Target, a bacterial UPF0033 domain-containing protein: MSAIVDATGLSCPQPVILTMNEIKKVGRGEITVLVDTVTSKENVSRAAIAQGWTLKSVEEEGETFRITITKS

Starting antibody Fv: VH: EVQLVQSGAEVKKPGASVKVSCKASGYSFKSSRIHWVRQAPGQGLEWIGGITLIIGLAHYRRKFQGRVTMTADTSTSTVYMELSSLRSEDTAVYYCTRHRRKSDAVTLRYWGQGTLVTVSS VL: DVQVTQSPSSLSASVGDRVTITCRSSQSIDSDFGVSMLSWYLHKPGKAPQLLIYGASTRASGVPDRFSGSGSGTDFTLTISSLQPEDFATYYCLQSYYWPLTFGQGTKVEIK

The two are predicted to dock like this:
Amino acid sequence: MSAIVDATGLSCPQPVILTMNEIKKVGRGEITVLVDTVTSKENVSRAAIAQGWTLKSVEEEGETFRITITKS
Amino acid sequence: EVQLVQSGAEVKKPGASVKVSCKASGYSFKSSRIHWVRQAPGQGLEWIGGITLIIGLAHYRRKFQGRVTMTADTSTSTVYMELSSLRSEDTAVYYCTRHRRKSDAVTLRYWGQGTLVTVSS
Amino acid sequence: DVQVTQSPSSLSASVGDRVTITCRSSQSIDSDFGVSMLSWYLHKPGKAPQLLIYGASTRASGVPDRFSGSGSGTDFTLTISSLQPEDFATYYCLQSYYWPLTFGQGTKVEIK
Repeated sequence: MSAIVDATGLSCPQPVILTMNEIKKVGRGEITVLVDTVTSKENVSRAAIAQGWTLKSVEEEGETFRITITKS
Repeated sequence: EVQLVQSGAEVKKPGASVKVSCKASGYSFKSSRIHWVRQAPGQGLEWIGGITLIIGLAHYRRKFQGRVTMTADTSTSTVYMELSSLRSEDTAVYYCTRHRRKSDAVTLRYWGQGTLVTVSS
Repeated sequence: DVQVTQSPSSLSASVGDRVTITCRSSQSIDSDFGVSMLSWYLHKPGKAPQLLIYGASTRASGVPDRFSGSGSGTDFTLTISSLQPEDFATYYCLQSYYWPLTFGQGTKVEIK
């Protein structure tokens, strides 16, 4: 059901590019994005919102951020 | 103290499989990725793949796709790398290493001691 | 894939010499915020690789100050200002800009 974008280990712009590609691929639904920097967390969230997606949650576990975005 | 302790040396025949373990201690196991890197005799370092422990997802270098599986057991803080259909060119020392970020840079500061896998007839 | 190429493949030098090793990537490996995703490692037979430099120019903790790194974009340099006997080893650059992670082919430094 939910798509996963694992961008851990990557730096901007790669996490945003991967997220935007997945957004384009699925069009709607739920995407979970994993990143491991605060900068990527912020930039992925901002880019998703700019594409009309809703930021459902951002969870931090250790050094990893789990970003959940949705679009109906 | 961060430590990565690997299983012992293995001798295998062509066509067999090997499973190398890497037990982590001294940090929160699920907090980072583990990478596997090898060095064959007379060759350079080669990245095999890595596993994102929080979700158990692995990414592999294309040449190993289909022959390598990386898994983790969170109850024992251990990562495994299994390489199948072994060939003589798979003879190498295999290392696990912990992925970290420092000022956005990726650092591979902590390494296992290495595991020699020898593939011979 | 991002390729990295080291030069030279090997060299011989005397204790006290200045040694320079270069690493060139097939594309820019700088992040949007100016961090070059390039690190340098030292590797000796029978030992695990040792991190020397990360972010192209930042020395890792415990690394002697004779080791320095420079460069950005596609061109990077590791310099050993005064070669010591313990510096006999093979040196690798690693790009971590995108998958797969790729090492340079290595530079073997032999001490005369």

Antibody residues carry H: or L: and are numbered sequentially along each chain; target residues have no prefix. All structures and binding effects here come from computation and may not hold in an experiment.

The site centres on the loop from T8 to C12, followed by helical P13 and Q14, with acidic D6, D36, E61 and E63 around it. Initially, H:R33, H:T52 and H:H59 surround D6, H:R101 pairs with D36, H:K30 with E61 and H:R100 with E63. The light chain covers L10 to Q14.

L:Y98D is predicted to be damaging relative to the starting design, the first incumbent. The CDR-L3 tyrosine rests against L10 and Q14, and a short, charged aspartate may replace that packing poorly. The mutant cannot be placed reliably, so its contacts are unknown.

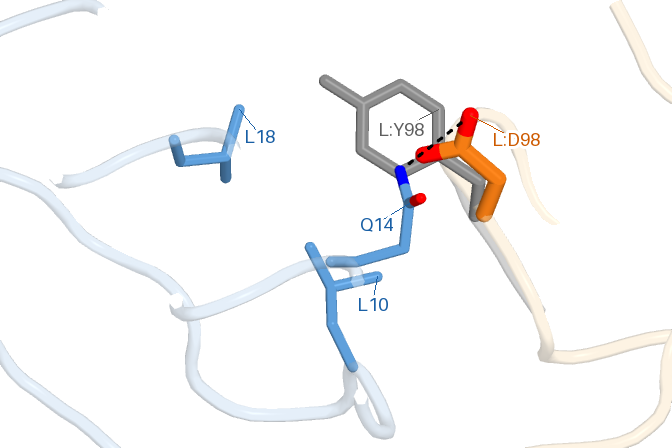
L:Y98D near L10, Q14 and L18, with the old side chain gray, the new one orange and target residues blue. Throughout, dashed lines are the polar contacts of just the one model drawn; the text counts only contacts that most of the models share.

H:R33K is predicted to be tolerated, finishing about level with the incumbent, which stays. In CDR-H1, lysine keeps arginine's salt bridge to D6 and hydrogen bond to T8, suggesting that either cation serves. Packing against T8 goes, as do some contacts elsewhere, including the H:H99 bond to D36.

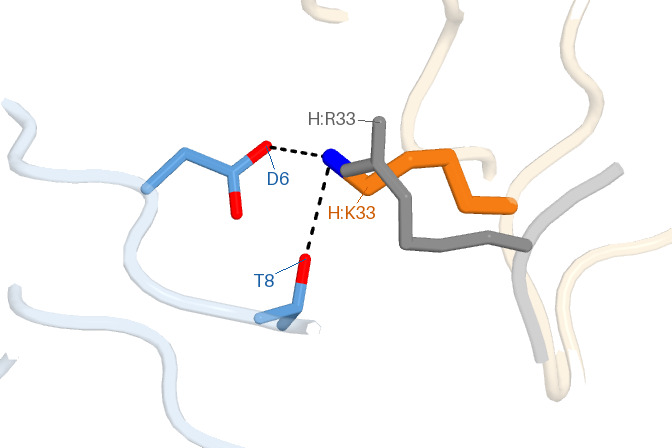
H:R33K beside D6 and T8.

The CDR-H3 mutant H:R98Y, H:R100P, H:R101G comes out behind in the prediction. In the incumbent, H:R98 only grazes E63, but H:R100 pairs with it, and H:R101 joins its D36 salt bridge to hydrogen bonds with S11 and the L10 backbone. No dependable pose emerges, though stripping positive charge from a loop facing acids is a plausible cost.

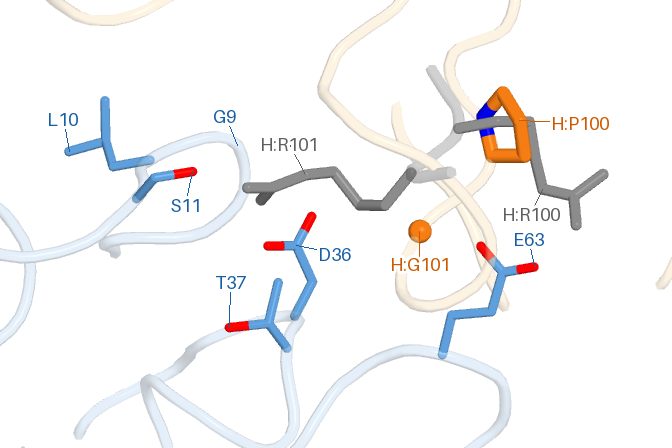
H:R101G and H:R100P laid onto the incumbent's pose, with L10, S11, D36 and E63.

Together, H:R101N, L:D32N and L:S96R are predicted to be damaging. Asparagine lacks the reach and charge that H:R101 brings to D36. L:D32 lies against C12 and P13, while L:S96 just brushes G9, where arginine might be too bulky. The mutant's placement is uncertain, and the blame cannot be divided.

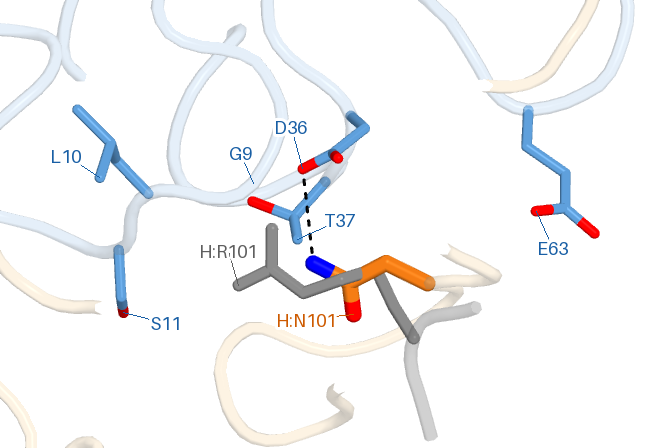
H:R101N with G9, L10, S11, D36 and T37.

H:H59N alone falls behind in the prediction. This CDR-H2 histidine both packs against D6 and hydrogen-bonds to it. Asparagine can also donate a hydrogen bond but may fall short here; there is no trustworthy pose to check.

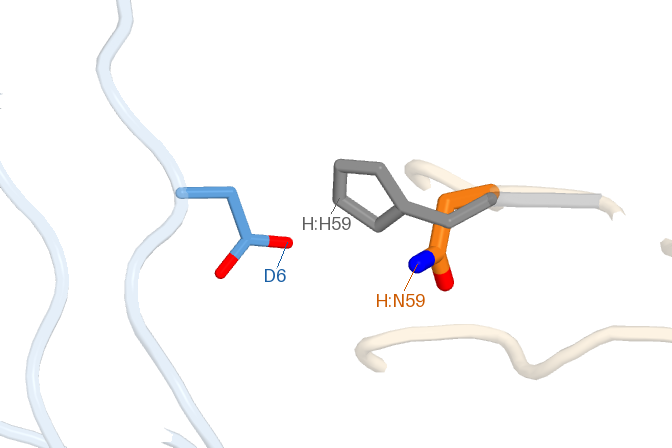
H:H59N next to D6.

Combining H:H59K, H:D104M and L:M37Y is predicted to be severely damaging. Besides replacing the histidine at D6, it alters residues around S11, which bonds to the H:D104 backbone and touches L:M37. Larger side chains may crowd this target loop, but the new geometry is unresolved.

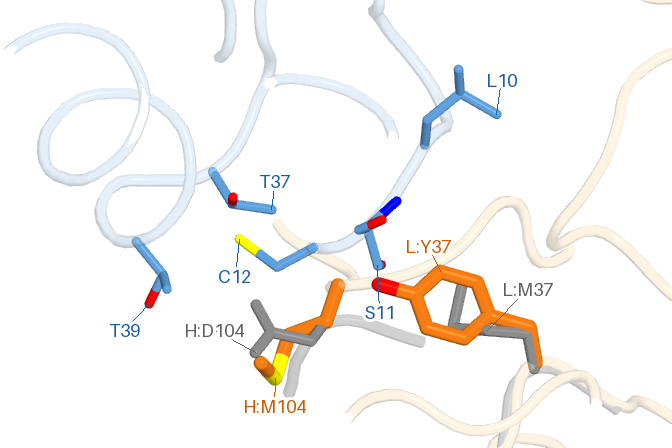
H:D104M and L:M37Y overlaid on the incumbent's pose, near S11, C12, T37 and T39.

With H:S31K, H:I54L and H:R100K, the prediction again favors the incumbent. H:S31 skims G62 to T64, H:I54 sits against E61 and T64, and H:R100 pairs with E63. The mutations add positive charge near acids and otherwise look conservative, so without a settled pose the contacts do not explain the loss.

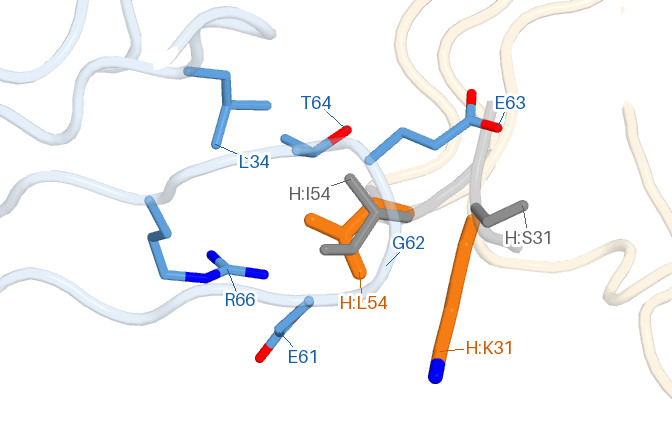
H:I54L and H:S31K with L34, E61 to T64 and R66.

H:I55V, H:L57F and H:R101L jointly come out behind in the prediction, with no clear binding mode. Valine shortens the side chain resting on L34, and phenylalanine enlarges one that hardly reaches I4 and D6. Leucine cannot reproduce the polar bonds of H:R101, a likely but unisolated cause.

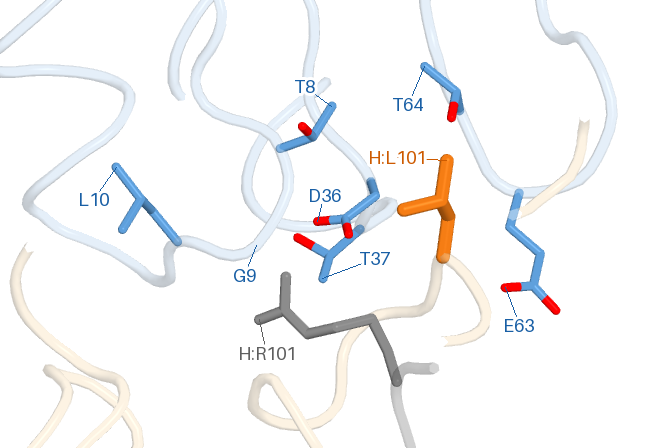
H:R101L superimposed on the incumbent's pose, with G9, L10, D36 and T37.

The mutant carrying H:I54V, H:R100G and L:Y98N trails in the prediction. Each side chain shrinks, putting at risk the packing at E61 and T64, the E63 salt bridge and the cover over L10 and Q14, respectively. The model is too uncertain to show which matters.

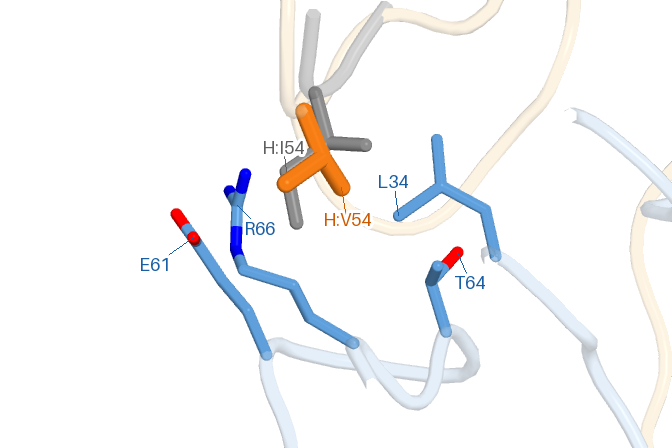
H:I54V among L34, E61, T64 and R66.

H:R101Y with L:D32E and L:Y98D is predicted to be damaging, and yields no reliable pose. Tyrosine cannot form a salt bridge with D36, and glutamate lengthens a residue whose backbone bonds to that of C12. Since L:Y98D already loses alone in this background, the others' share is unclear.

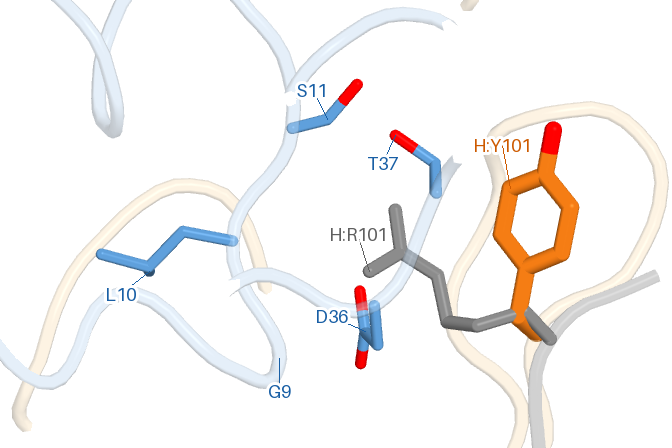
H:R101Y facing G9, L10, S11, D36 and T37.

For H:S31I, H:R33G and L:S96Y, the predicted effect is damaging. Both serines make only glancing contact and become bulky, while glycine removes the side chain that engages D6 and T8. Given that lysine is tolerated there, lost charge is a reasonable suspect, although the new contacts cannot be read.

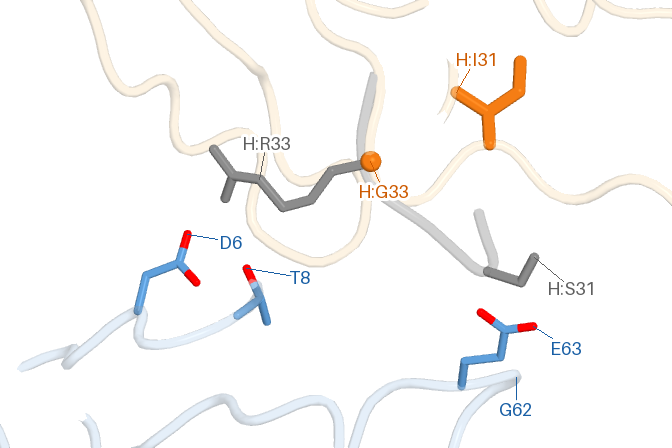
H:S31I and H:R33G placed on the incumbent's pose, with D6, T8, G62 and E63.

H:I54W comes out behind in the prediction. Isoleucine fits against E61 and T64, where an indole ring may simply be too large. That remains an inference, as the mutant finds no convincing placement.

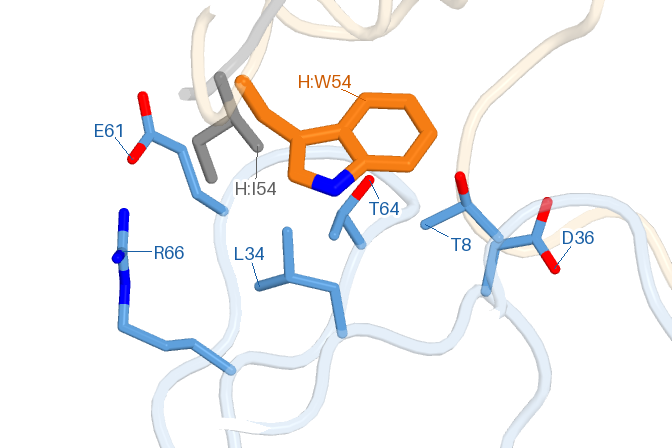
H:I54W laid onto the incumbent's pose, near L34, D36, E61, T64 and R66.

H:L57N is predicted to be advantageous, and this mutant becomes the incumbent. The CDR-H2 leucine scarcely meets I4 and D6, whereas asparagine hydrogen-bonds to D6. A polar amide probably suits the carboxylate's surroundings better than an underused hydrocarbon. Elsewhere, L:W99 shifts its packing from A7 to G9.

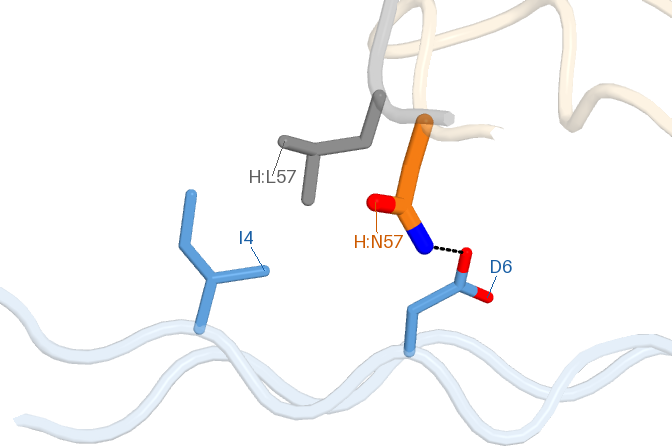
H:L57N beside I4 and D6.

Adding H:S32G, L:F33D and L:W99Y puts the mutant ahead in the prediction, and all three carry forward. H:S32 only brushes E63, while the glycine bonds through its backbone to T64, and neighbouring H:S31 gains a bond to the E61 backbone. L:D33 keeps phenylalanine's contact with C12 but gives up T39 and N43. L:Y99 still lies against L10, trading tryptophan's G9 packing for a hydrogen bond to the T8 backbone. The new bonds may outweigh the lost packing, but no mutation is tested alone.

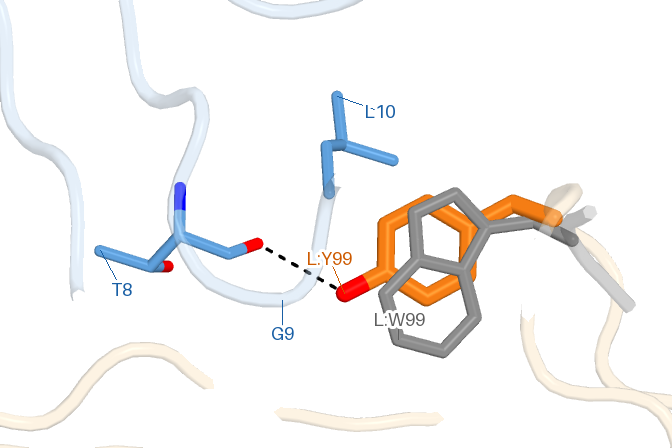
L:W99Y with T8, G9 and L10.

On that background, H:R33K, H:S103G and L:Y98D are predicted to be advantageous and are kept. Lysine preserves the D6 salt bridge and T8 packing and adds a hydrogen bond to T8. H:G103 lightly touches T37, where serine had no steady contact. L:Y98 by now only grazes Q14, and aspartate hydrogen-bonds to it. Elsewhere, H:H59 gains contacts with D6 and H:I54 with R66, while losses include the H:G32 bond to T64. Alone in the starting design, H:R33K is neutral and L:Y98D damaging, so context seems to matter: perhaps the tyrosine is cheaper to lose once it no longer covers L10.

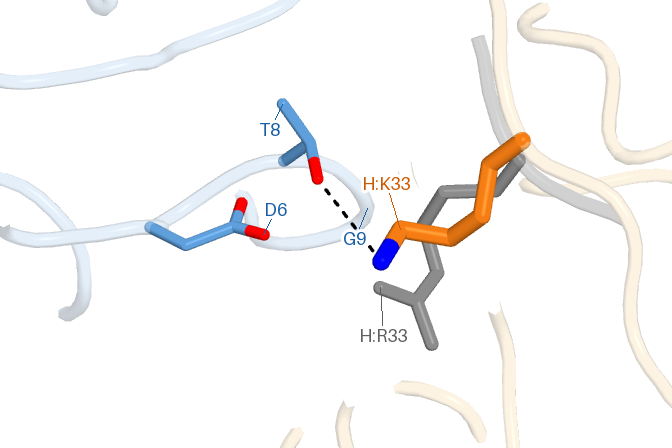
H:R33K with D6, T8 and G9.

This last mutant is the best overall, far ahead of the start in the prediction, with an interface modelled at moderate confidence. It carries H:S32G, H:R33K, H:L57N, H:S103G, L:F33D, L:Y98D and L:W99Y.

Final Fv: VH: EVQLVQSGAEVKKPGASVKVSCKASGYSFKSGKIHWVRQAPGQGLEWIGGITLIIGNAHYRRKFQGRVTMTADTSTSTVYMELSSLRSEDTAVYYCTRHRRKGDAVTLRYWGQGTLVTVSS VL: DVQVTQSPSSLSASVGDRVTITCRSSQSIDSDDGVSMLSWYLHKPGKAPQLLIYGASTRASGVPDRFSGSGSGTDFTLTISSLQPEDFATYYCLQSYDYPLTFGQGTKVEIK

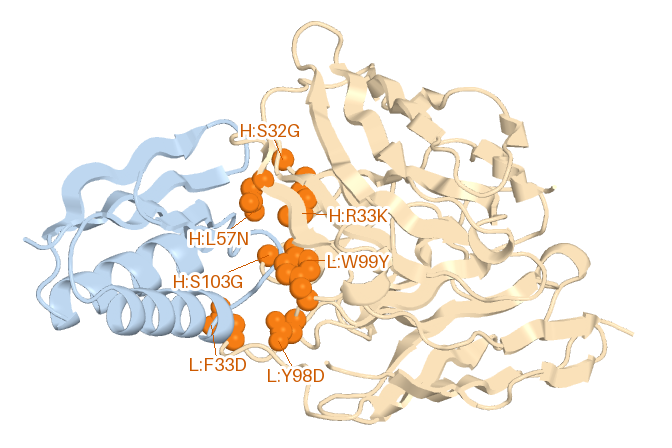
The final complex, with the target pale blue, the binder pale orange and side chains that differ from the start as orange spheres.

The predictions favor a binder that meets this target's acids with cations and hydrogen-bond donors. At D6, that means lysine or arginine at H:33, supported by H:T52, H:N57 and H:H59. D36 takes H:H99 and H:R101, and E63 takes H:R98 and H:R100. Medium-sized hydrophobes, H:I54 and H:I55, cover the strands around L34 and T64. Along the central loop and helix, the favored design has L:Y99 at T8 and L10, L:M37 and H:D104 at S11, L:D32 at C12, and L:Y97 and L:D98 at Q14, though that last aspartate is favorable only as part of a combination.

They disfavor tryptophan at H:54 and asparagine at H:59. Every mutant replacing H:R100 or H:R101 also falls behind, and the largest predicted loss includes added bulk around S11, so these changes are best avoided too, although each comes only alongside other mutations.